The starting design was a 93-residue minibinder that lay with its second and third helices against a largely helical surface of the target, a DUF7426 domain-containing protein from Corynebacterium. All structures and outcomes described here were computed, and none was measured.

Target sequence: MRDLREFHDPRLHLPICGEDIIIESPTADEGLRIKRHMYAGGSTPQDEMRMIAMLFHADYDEDTDTMSGGLWDRLNGMGLSLHEIIHVGNTALAHFGVSAEFGEFWWENRLGKENEPLIPEAEMQAAKDMAETMREEAPTPASMPKKK

Starting binder sequence: SREEKEKKLEELAKELAELFDKAFALAPSKSKSYRREAQQLMNLAKKPGKDVDISIDRKPKGVEIIIKDPENLDAAIKFLELMILQVEGLLNQ

This is the structural model for those sequences.
Amino acid sequence: MRDLREFHDPRLHLPICGEDIIIESPTADEGLRIKRHMYAGGSTPQDEMRMIAMLFHADYDEDTDTMSGGLWDRLNGMGLSLHEIIHVGNTALAHFGVSAEFGEFWWENRLGKENEPLIPEAEMQAAKDMAETMREEAPTPASMPKKK
Amino acid sequence: SREEKEKKLEELAKELAELFDKAFALAPSKSKSYRREAQQLMNLAKKPGKDVDISIDRKPKGVEIIIKDPENLDAAIKFLELMILQVEGLLNQ
Repeated sequence: MRDLREFHDPRLHLPICGEDIIIESPTADEGLRIKRHMYAGGSTPQDEMRMIAMLFHADYDEDTDTMSGGLWDRLNGMGLSLHEIIHVGNTALAHFGVSAEFGEFWWENRLGKENEPLIPEAEMQAAKDMAETMREEAPTPASMPKKK
Repeated sequence: SREEKEKKLEELAKELAELFDKAFALAPSKSKSYRREAQQLMNLAKKPGKDVDISIDRKPKGVEIIIKDPENLDAAIKFLELMILQVEGLLNQ
């Protein structure tokens, strides 16, 4: 009988900016927490960040909604955007919490959505950057919502 | 072609809804763990669904799947195929 690790690599390998980024397998107990998170009927963004922090070996400060350390610092230092880092984290959650096939689906098929105009995101950003957002020539704010 | 993919997407959504309906119809006569797993699969189906422009909800008359004009039809199809495999796994227990 071959050793389990001779034919099973428990790590997740992601190609990011020409590098092989490795996400270590969670422990069995951590894996169960991730599985519960993936199958839960209503998780909060903070729950998601907690699970990502666990996989990244990073520290999530819930009081300030900030993350630091571990893989978070490495990805941030490589110049990845928030959306890109969350994509990495969510891929890992799907991979370890559901299956490798779900992780692959998540990795390959969701990044394109992040390039779409994000009206709710723009509205949140506008609340913070009021005059500046309004002064930018947003591509088509004047073009209508839906028209019948 | 896009029309072929749209037709396939509709067929997969109908199949998935029927599989969920079957699982939920069997759940009262099954173990508590079976009932929990059926609900857990519904919860999982709701997470990627909003990200691939598909809405999946359990209604009194059955599971409802609404296709919201996905930009990436291949992703939506793959998502439904993966969910079908998961629910079939439950039904074969």

On the binder's helix 2, Leu44 rested among target Tyr39, Val98 and Phe102, while Asn43 and Lys47 hydrogen-bonded to the target backbone where a helix gave way to a loop. On helix 3, Lys78, Phe79, Leu82 and Met83 together covered the target's Phe102 and Phe105. Nearby, binder Asp51 and Asp53 paired with target Arg110 and Lys113. Each mutant was made from, and compared with, the best design so far, called the incumbent.

The substitution p.Leu44Asp put a carboxylate on helix 2 in place of the leucine touching target Tyr39, Val98 and Phe102. The mutant ranked far worse than the starting design, and no reliable pose emerged. The likely cause was the cost of stripping water from a charged group among nonpolar neighbours that offered no countercharge.

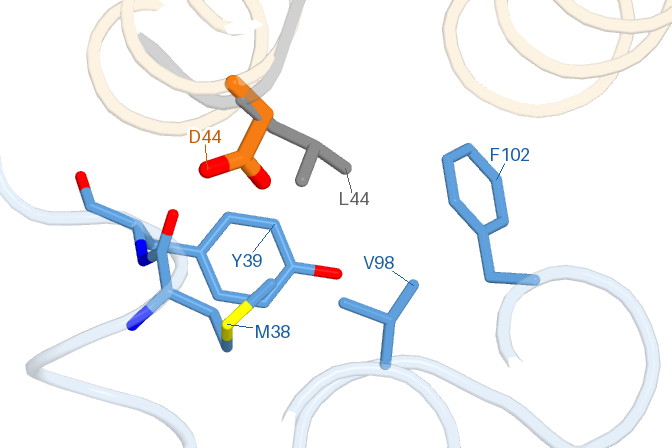
Binder p.Leu44Asp on the incumbent's pose, with the old side chain gray, the new one orange, and target Met38, Tyr39, Val98 and Phe102 blue. These views use one predicted model apiece and draw its polar contacts as dashes; only those that persist from model to model count as bonds in the text.

In p.Leu41Phe/p.Phe79Ser, the helix 2 leucine had only grazed target Tyr39, whereas the helix 3 phenylalanine had leaned on target Phe105. This pair scored far below the incumbent and could not be placed with confidence. Loss of packing between aromatic rings was a plausible reason, although the added bulk at position 41 may have contributed.

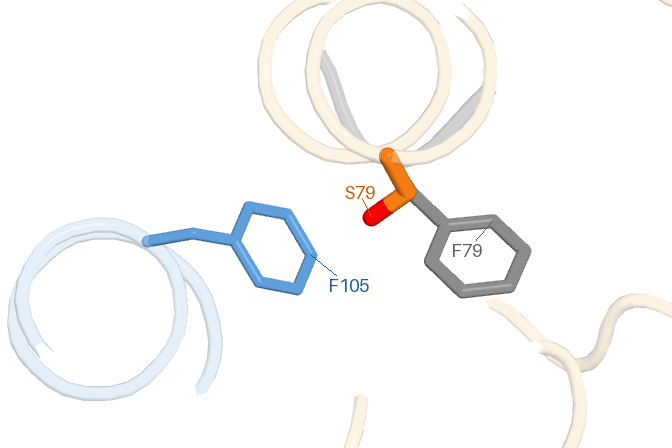
Binder p.Phe79Ser beside target Phe105, on the incumbent's pose.

The mutant p.Asn72Ile/p.Leu82Arg changed a loop residue that brushed target Asn109 and a helix 3 leucine seated against target Glu101, Phe102 and Phe105. It underperformed heavily in silico, leaving its contacts uncertain. Arginine might have reached the glutamate, but probably suited the two rings less well than leucine did. The loop substitution's share was unknown.

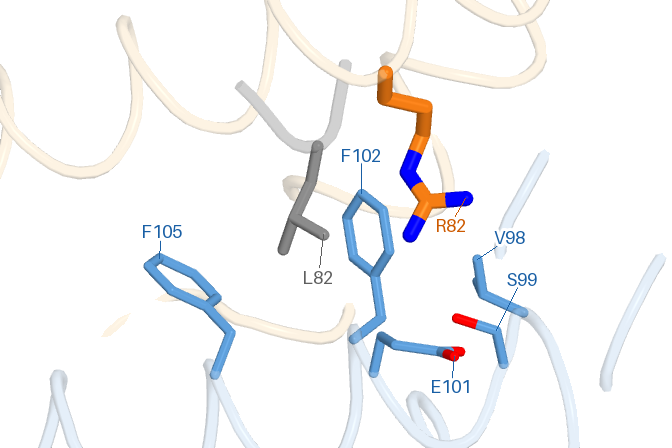
Binder p.Leu82Arg on the incumbent's pose, near target Glu101, Phe102 and Phe105.

With p.Asp51Ile, helix 2 gave up the aspartate that formed a salt bridge to target Arg110. The mutant ranked about level with the incumbent and was not kept. In a shifted pose, the isoleucine touched target Phe105, Trp106, Asn109 and Arg110, while binder Leu44 parted from target Phe102. New packing apparently just offset what had been lost.

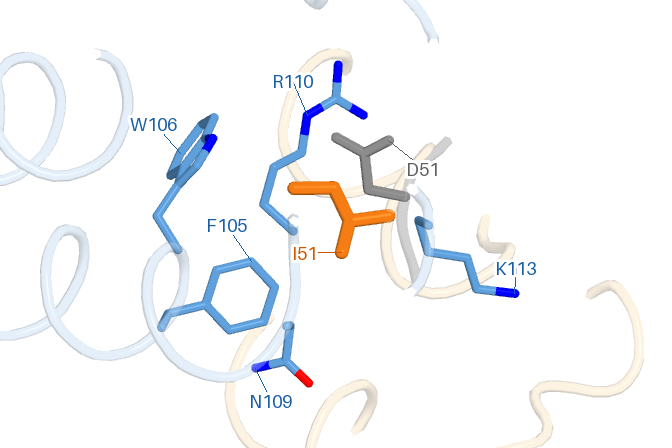
Binder p.Asp51Ile in the mutant's pose, with target Phe105, Trp106, Asn109 and Arg110.

The pair p.Leu41Phe/p.Ala75Phe enlarged both the leucine at the fringe of target Tyr39 and a helix 3 alanine lying against target Asn109. It was predicted to weaken binding greatly, and gave no dependable pose. A ring may not have fitted where a methyl group had sat, but Phe41, also present in an earlier poorly ranked mutant, was equally suspect.

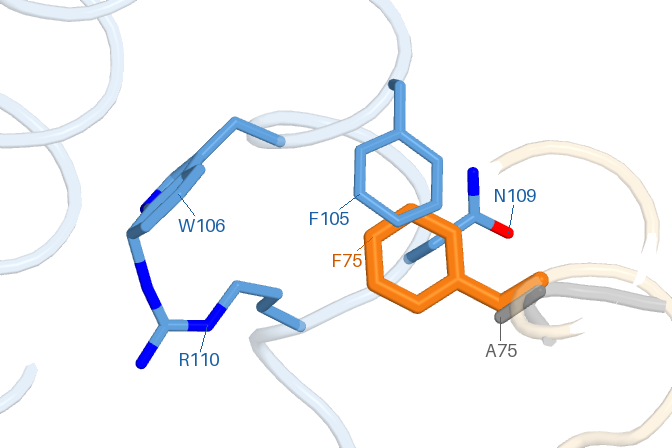
Binder p.Ala75Phe on the incumbent's pose, with target Phe105, Trp106, Asn109 and Arg110.

On its own, p.Phe79Met exchanged the binder ring next to target Phe105 for a flexible, nonpolar chain. The mutant ranked far worse, and its placement was unresolved. Hydrophobic character alone therefore seemed insufficient here, and the flat, rigid face of phenylalanine probably mattered.

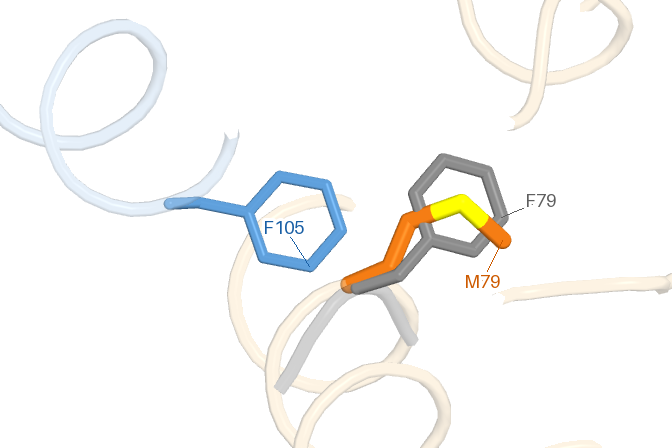
Binder p.Phe79Met next to target Phe105, on the incumbent's pose.

In p.Leu41Met/p.Leu82Val, the first binder leucine had skimmed target Tyr39, and the second had met target Glu101, Phe102 and Phe105. The result scored far below the incumbent, with no trustworthy arrangement of the two chains. Valine is shorter than leucine and less favourable in a helix, either of which could have hurt, though its effect was not separated from that of Met41.

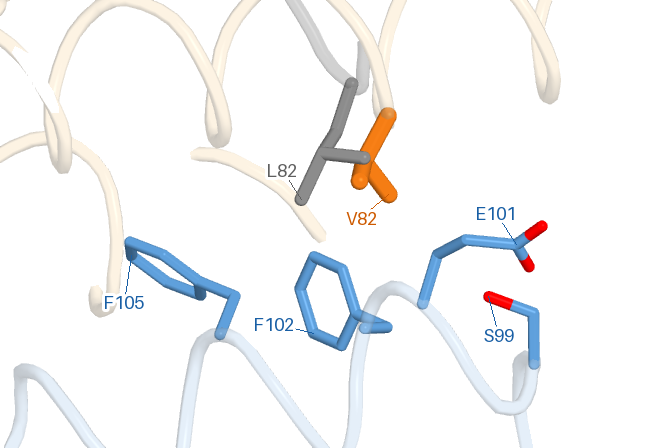
Binder p.Leu82Val with target Ser99, Glu101, Phe102 and Phe105.

The mutant p.Leu44Met/p.Leu82Val altered the leucines through which helices 2 and 3 converged on target Phe102. It underperformed by a wide margin in silico, and its contacts could not be assigned. Both replacements were nonpolar, which suggested a need for a particular shape. Because Val82 was shared with the preceding mutant, methionine at position 44 could not be judged alone.

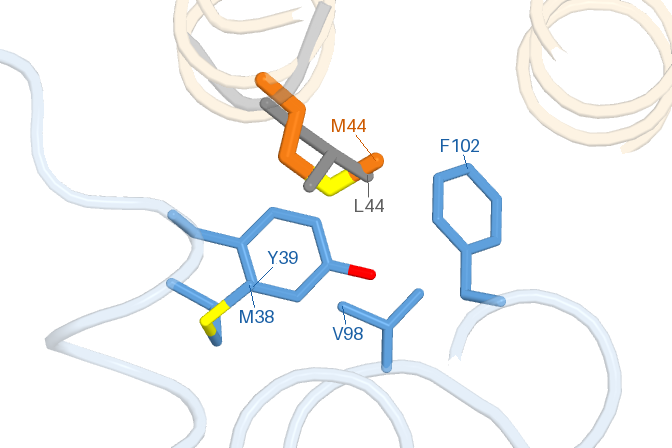
Binder p.Leu44Met on the incumbent's pose, among target Met38, Tyr39, Val98 and Phe102.

The substitution p.Met83Leu replaced a helix 3 methionine in contact with target Phe102. It ranked worse, though less severely than the preceding mutant. No firm pose was available to explain this, but the branched leucine may have followed the ring's surface less closely than the longer, pliable methionine.

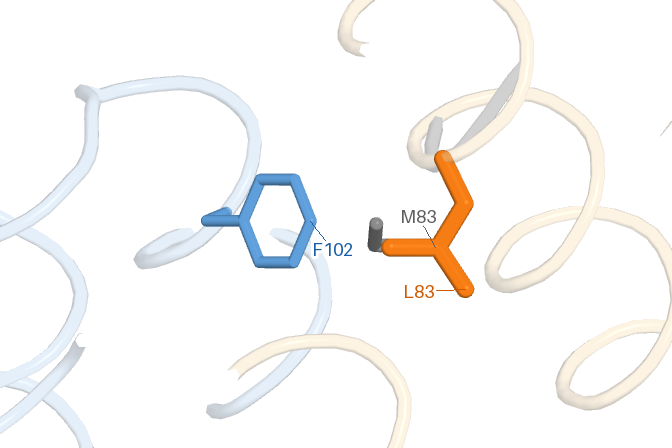
Binder p.Met83Leu beside target Phe102, on the incumbent's pose.

With p.Leu44Arg/p.Phe79Ile, the binder changed both the leucine facing target Tyr39, Val98 and Phe102 and the ring facing target Phe105. Predicted binding weakened sharply, and the complex was poorly defined. Charge at position 44 and loss of the ring at position 79 had each been costly alone, so both may have played a part.

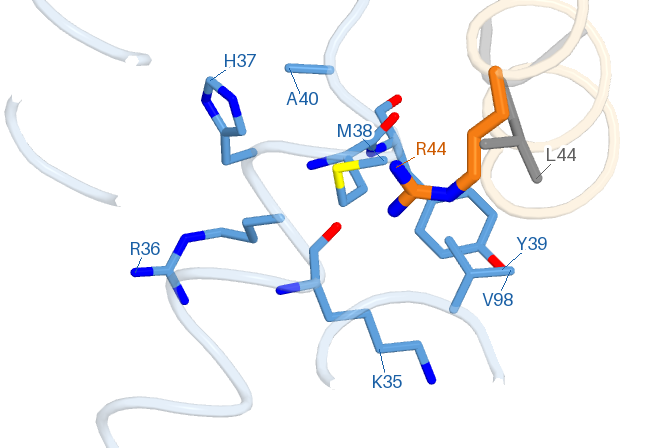
Binder p.Leu44Arg on the incumbent's pose, near target Met38, Tyr39 and Val98.

In p.Gln40Phe, an aromatic ring replaced the helix 2 glutamine that lay against target Tyr39. The mutant scored below the incumbent. Its pose was too uncertain to supply a reason, but a neighbouring tyrosine was evidently not enough to favour another ring.

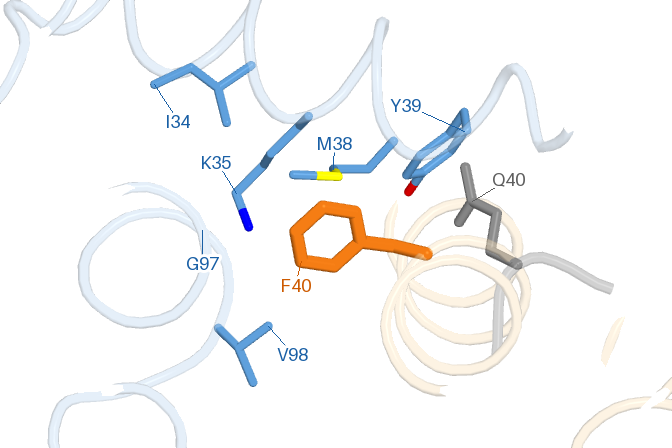
Binder p.Gln40Phe with target Ile34, Lys35, Met38, Tyr39 and Val98.

The substitution p.Leu85Lys changed a helix 3 leucine that had no persistent contact with the target. It outperformed the starting design in silico and became the incumbent. Lys85 formed a salt bridge with target Glu101. The pose also shifted, and binder Lys47 traded its packing against target Met38 for a salt bridge to target Glu48. The gain probably came from giving an idle position a complementary charge.

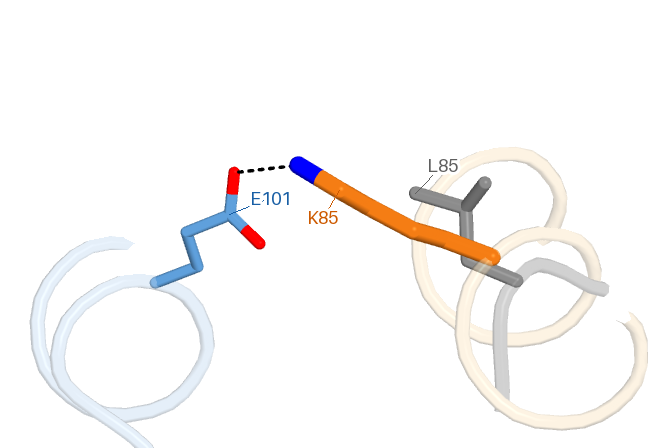
Binder p.Leu85Lys and target Glu101.

On that background, p.Leu41Ile/p.Asp51Tyr changed the helix 2 residues that grazed target Tyr39 and paired with target Arg110. The mutant ranked better, and both substitutions were carried forward. Ile41 remained marginal, whereas Tyr51 settled against target Trp106. As the pose moved, binder Gln86 gained a hydrogen bond to target Tyr39, and binder Lys47 returned from target Glu48 to Met38. Aromatic packing by Tyr51 was an attractive explanation, but neither substitution was tested alone.

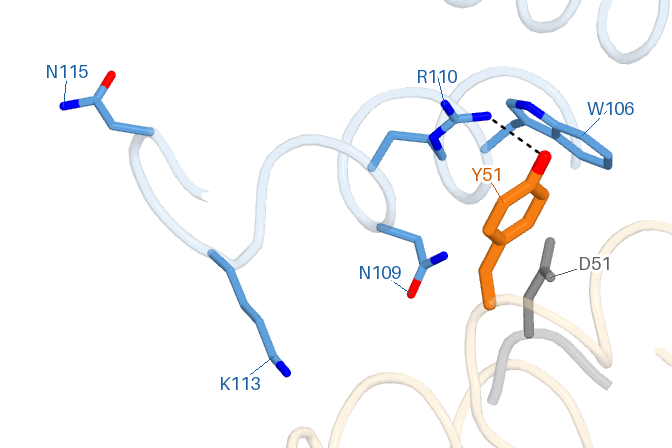
Binder p.Asp51Tyr with target Trp106, Asn109, Arg110 and Lys113.

The mutant p.Phe79Asp placed a short, acidic side chain where the binder's ring had met target Phe105. It scored far below the incumbent and lacked a credible pose. As with serine, methionine and isoleucine, the missing ring was a likely cause, here perhaps compounded by a charge against a nonpolar face.

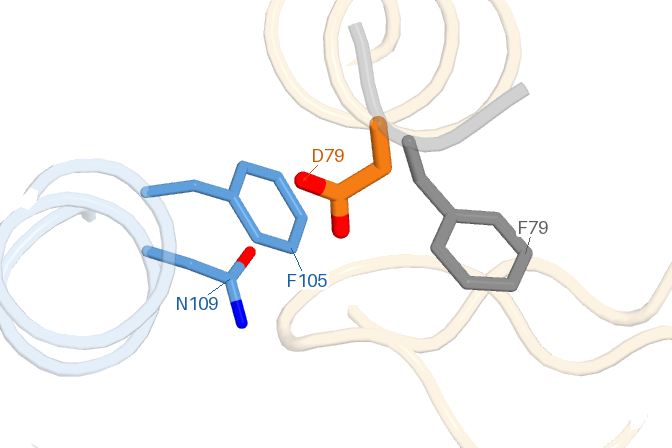
Binder p.Phe79Asp on the incumbent's pose, with target Phe105 and Asn109.

In p.Leu26Glu/p.Pro48Lys, the helix 1 leucine had made no lasting target contact, and the helix 2 proline had touched target Trp106. The pair was predicted to strengthen binding and became the incumbent. Glu26 likewise found no steady partner, while Lys48 lay against target Phe102 and Trp106. Binder Phe79 gained contact with Phe102 as binder Leu44 lost it, and binder Lys47 lost its packing with target Met38. Replacing proline may have steadied the helix and supplied a longer chain to cover the rings, although a contribution from Glu26 could not be excluded.

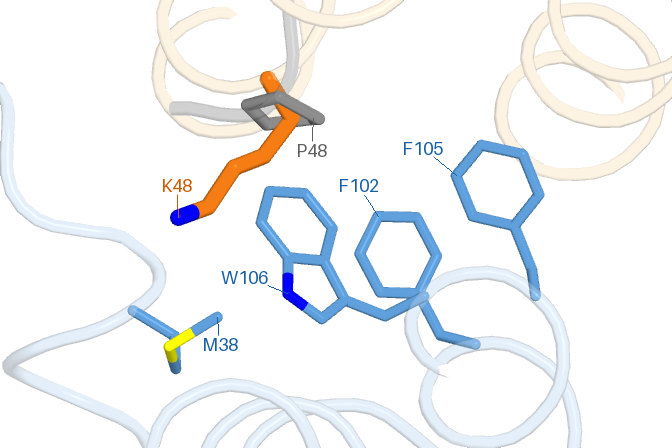
Binder p.Pro48Lys with target Met38, Phe102, Phe105 and Trp106.

The substitution p.Gln86Glu turned the helix 3 amide that hydrogen-bonded to target Tyr39 into a carboxylate. The ranking was essentially unchanged, and glutamine stayed. Glu86 preserved the hydrogen bond, presumably because either side chain could accept one from the tyrosine hydroxyl.

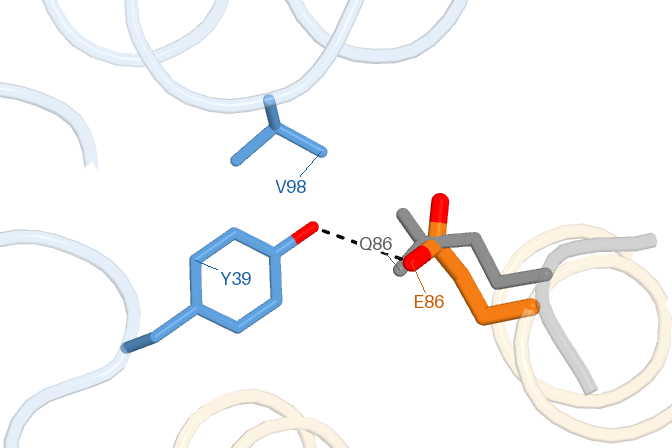
Binder p.Gln86Glu near target Tyr39 and Val98.

The pair p.Asn43Arg/p.Lys48Ala altered helix 2, where Asn43 had hydrogen-bonded to the backbone of target Tyr39 and touched target Ala40 and Gly41, and Lys48 had covered target Phe102 and Trp106. It ranked far worse. Arg43 merely rested against Tyr39, and Ala48 reached only Phe102. Binder Val52 gained contact with target Phe105, but binder Lys78 lost a salt bridge to target Glu101, and binder Phe79 drew away from Phe102. The missing backbone bond and reduced packing could both have contributed.

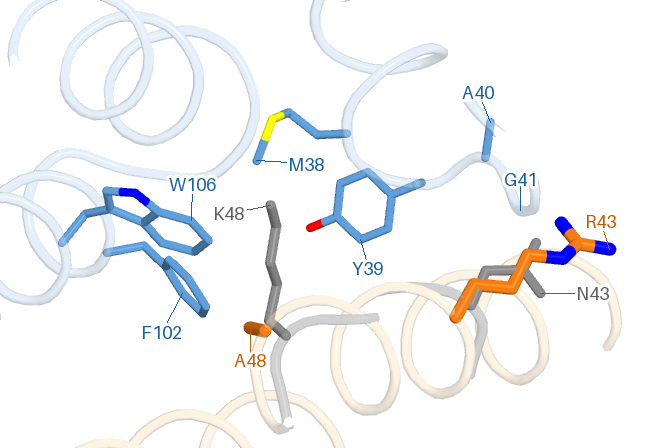
Binder p.Asn43Arg/p.Lys48Ala with target Tyr39, Ala40, Gly41, Phe102 and Trp106.

With p.Lys47Tyr, helix 2 exchanged the lysine that hydrogen-bonded to the backbone of target His37, Met38 and Ala40. The mutant greatly underperformed the incumbent in silico. Tyr47 hydrogen-bonded to target His37 and Glu48 and touched target Met38 and Gly41. These contacts apparently could not replace an ammonium group, which is well suited to capping the exposed carbonyls at the end of a helix.

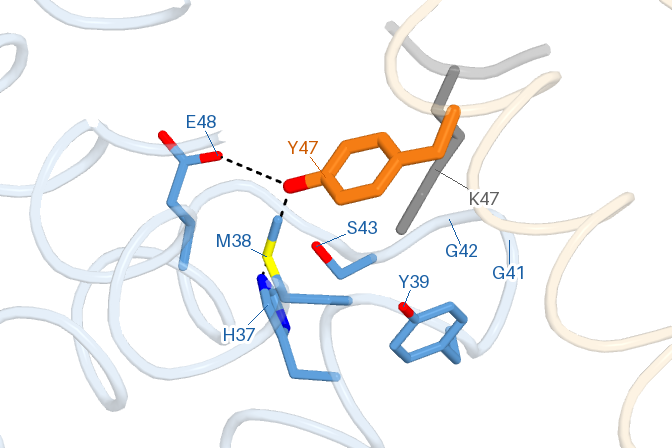
Binder p.Lys47Tyr with target His37, Met38, Gly41 and Glu48.

The best design overall was p.Leu26Glu/p.Leu41Ile/p.Pro48Lys/p.Asp51Tyr/p.Leu85Lys. It ranked far better than the starting design, and its interface was predicted with confidence.

Final binder sequence: SREEKEKKLEELAKELAELFDKAFAEAPSKSKSYRREAQQIMNLAKKKGKYVDISIDRKPKGVEIIIKDPENLDAAIKFLELMIKQVEGLLNQ

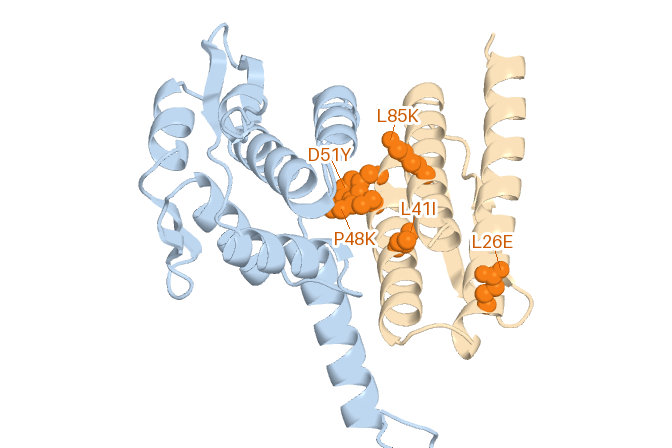
The final complex, with the target pale blue, the binder pale orange, and side chains that differ from the start as orange spheres.

The predictions favoured a binder that covered the target's Tyr39, Val98, Phe102 and Phe105 with closely fitting nonpolar side chains: leucine at positions 44 and 82, phenylalanine at 79 and methionine at 83. Beside this core, they favoured binder Asn43 and Lys47 for hydrogen bonds to the target backbone, Lys85 opposite target Glu101, and either glutamine or glutamate at 86 for target Tyr39. Binder Lys48 and Tyr51 extended the packing to target Trp106, although the evidence for them, as for Asn43 and Leu82, came from paired substitutions.

The predictions disfavoured charge at binder position 44, every tested replacement of Phe79, leucine at 83, and the aromatic replacements of Gln40 and Lys47. Mutants with arginine or valine at 82, arginine at 43 with alanine at 48, or phenylalanine at 41 and 75 also ranked poorly. The computed gains came from leaving the core side chains intact and adding complementary charge and packing around them.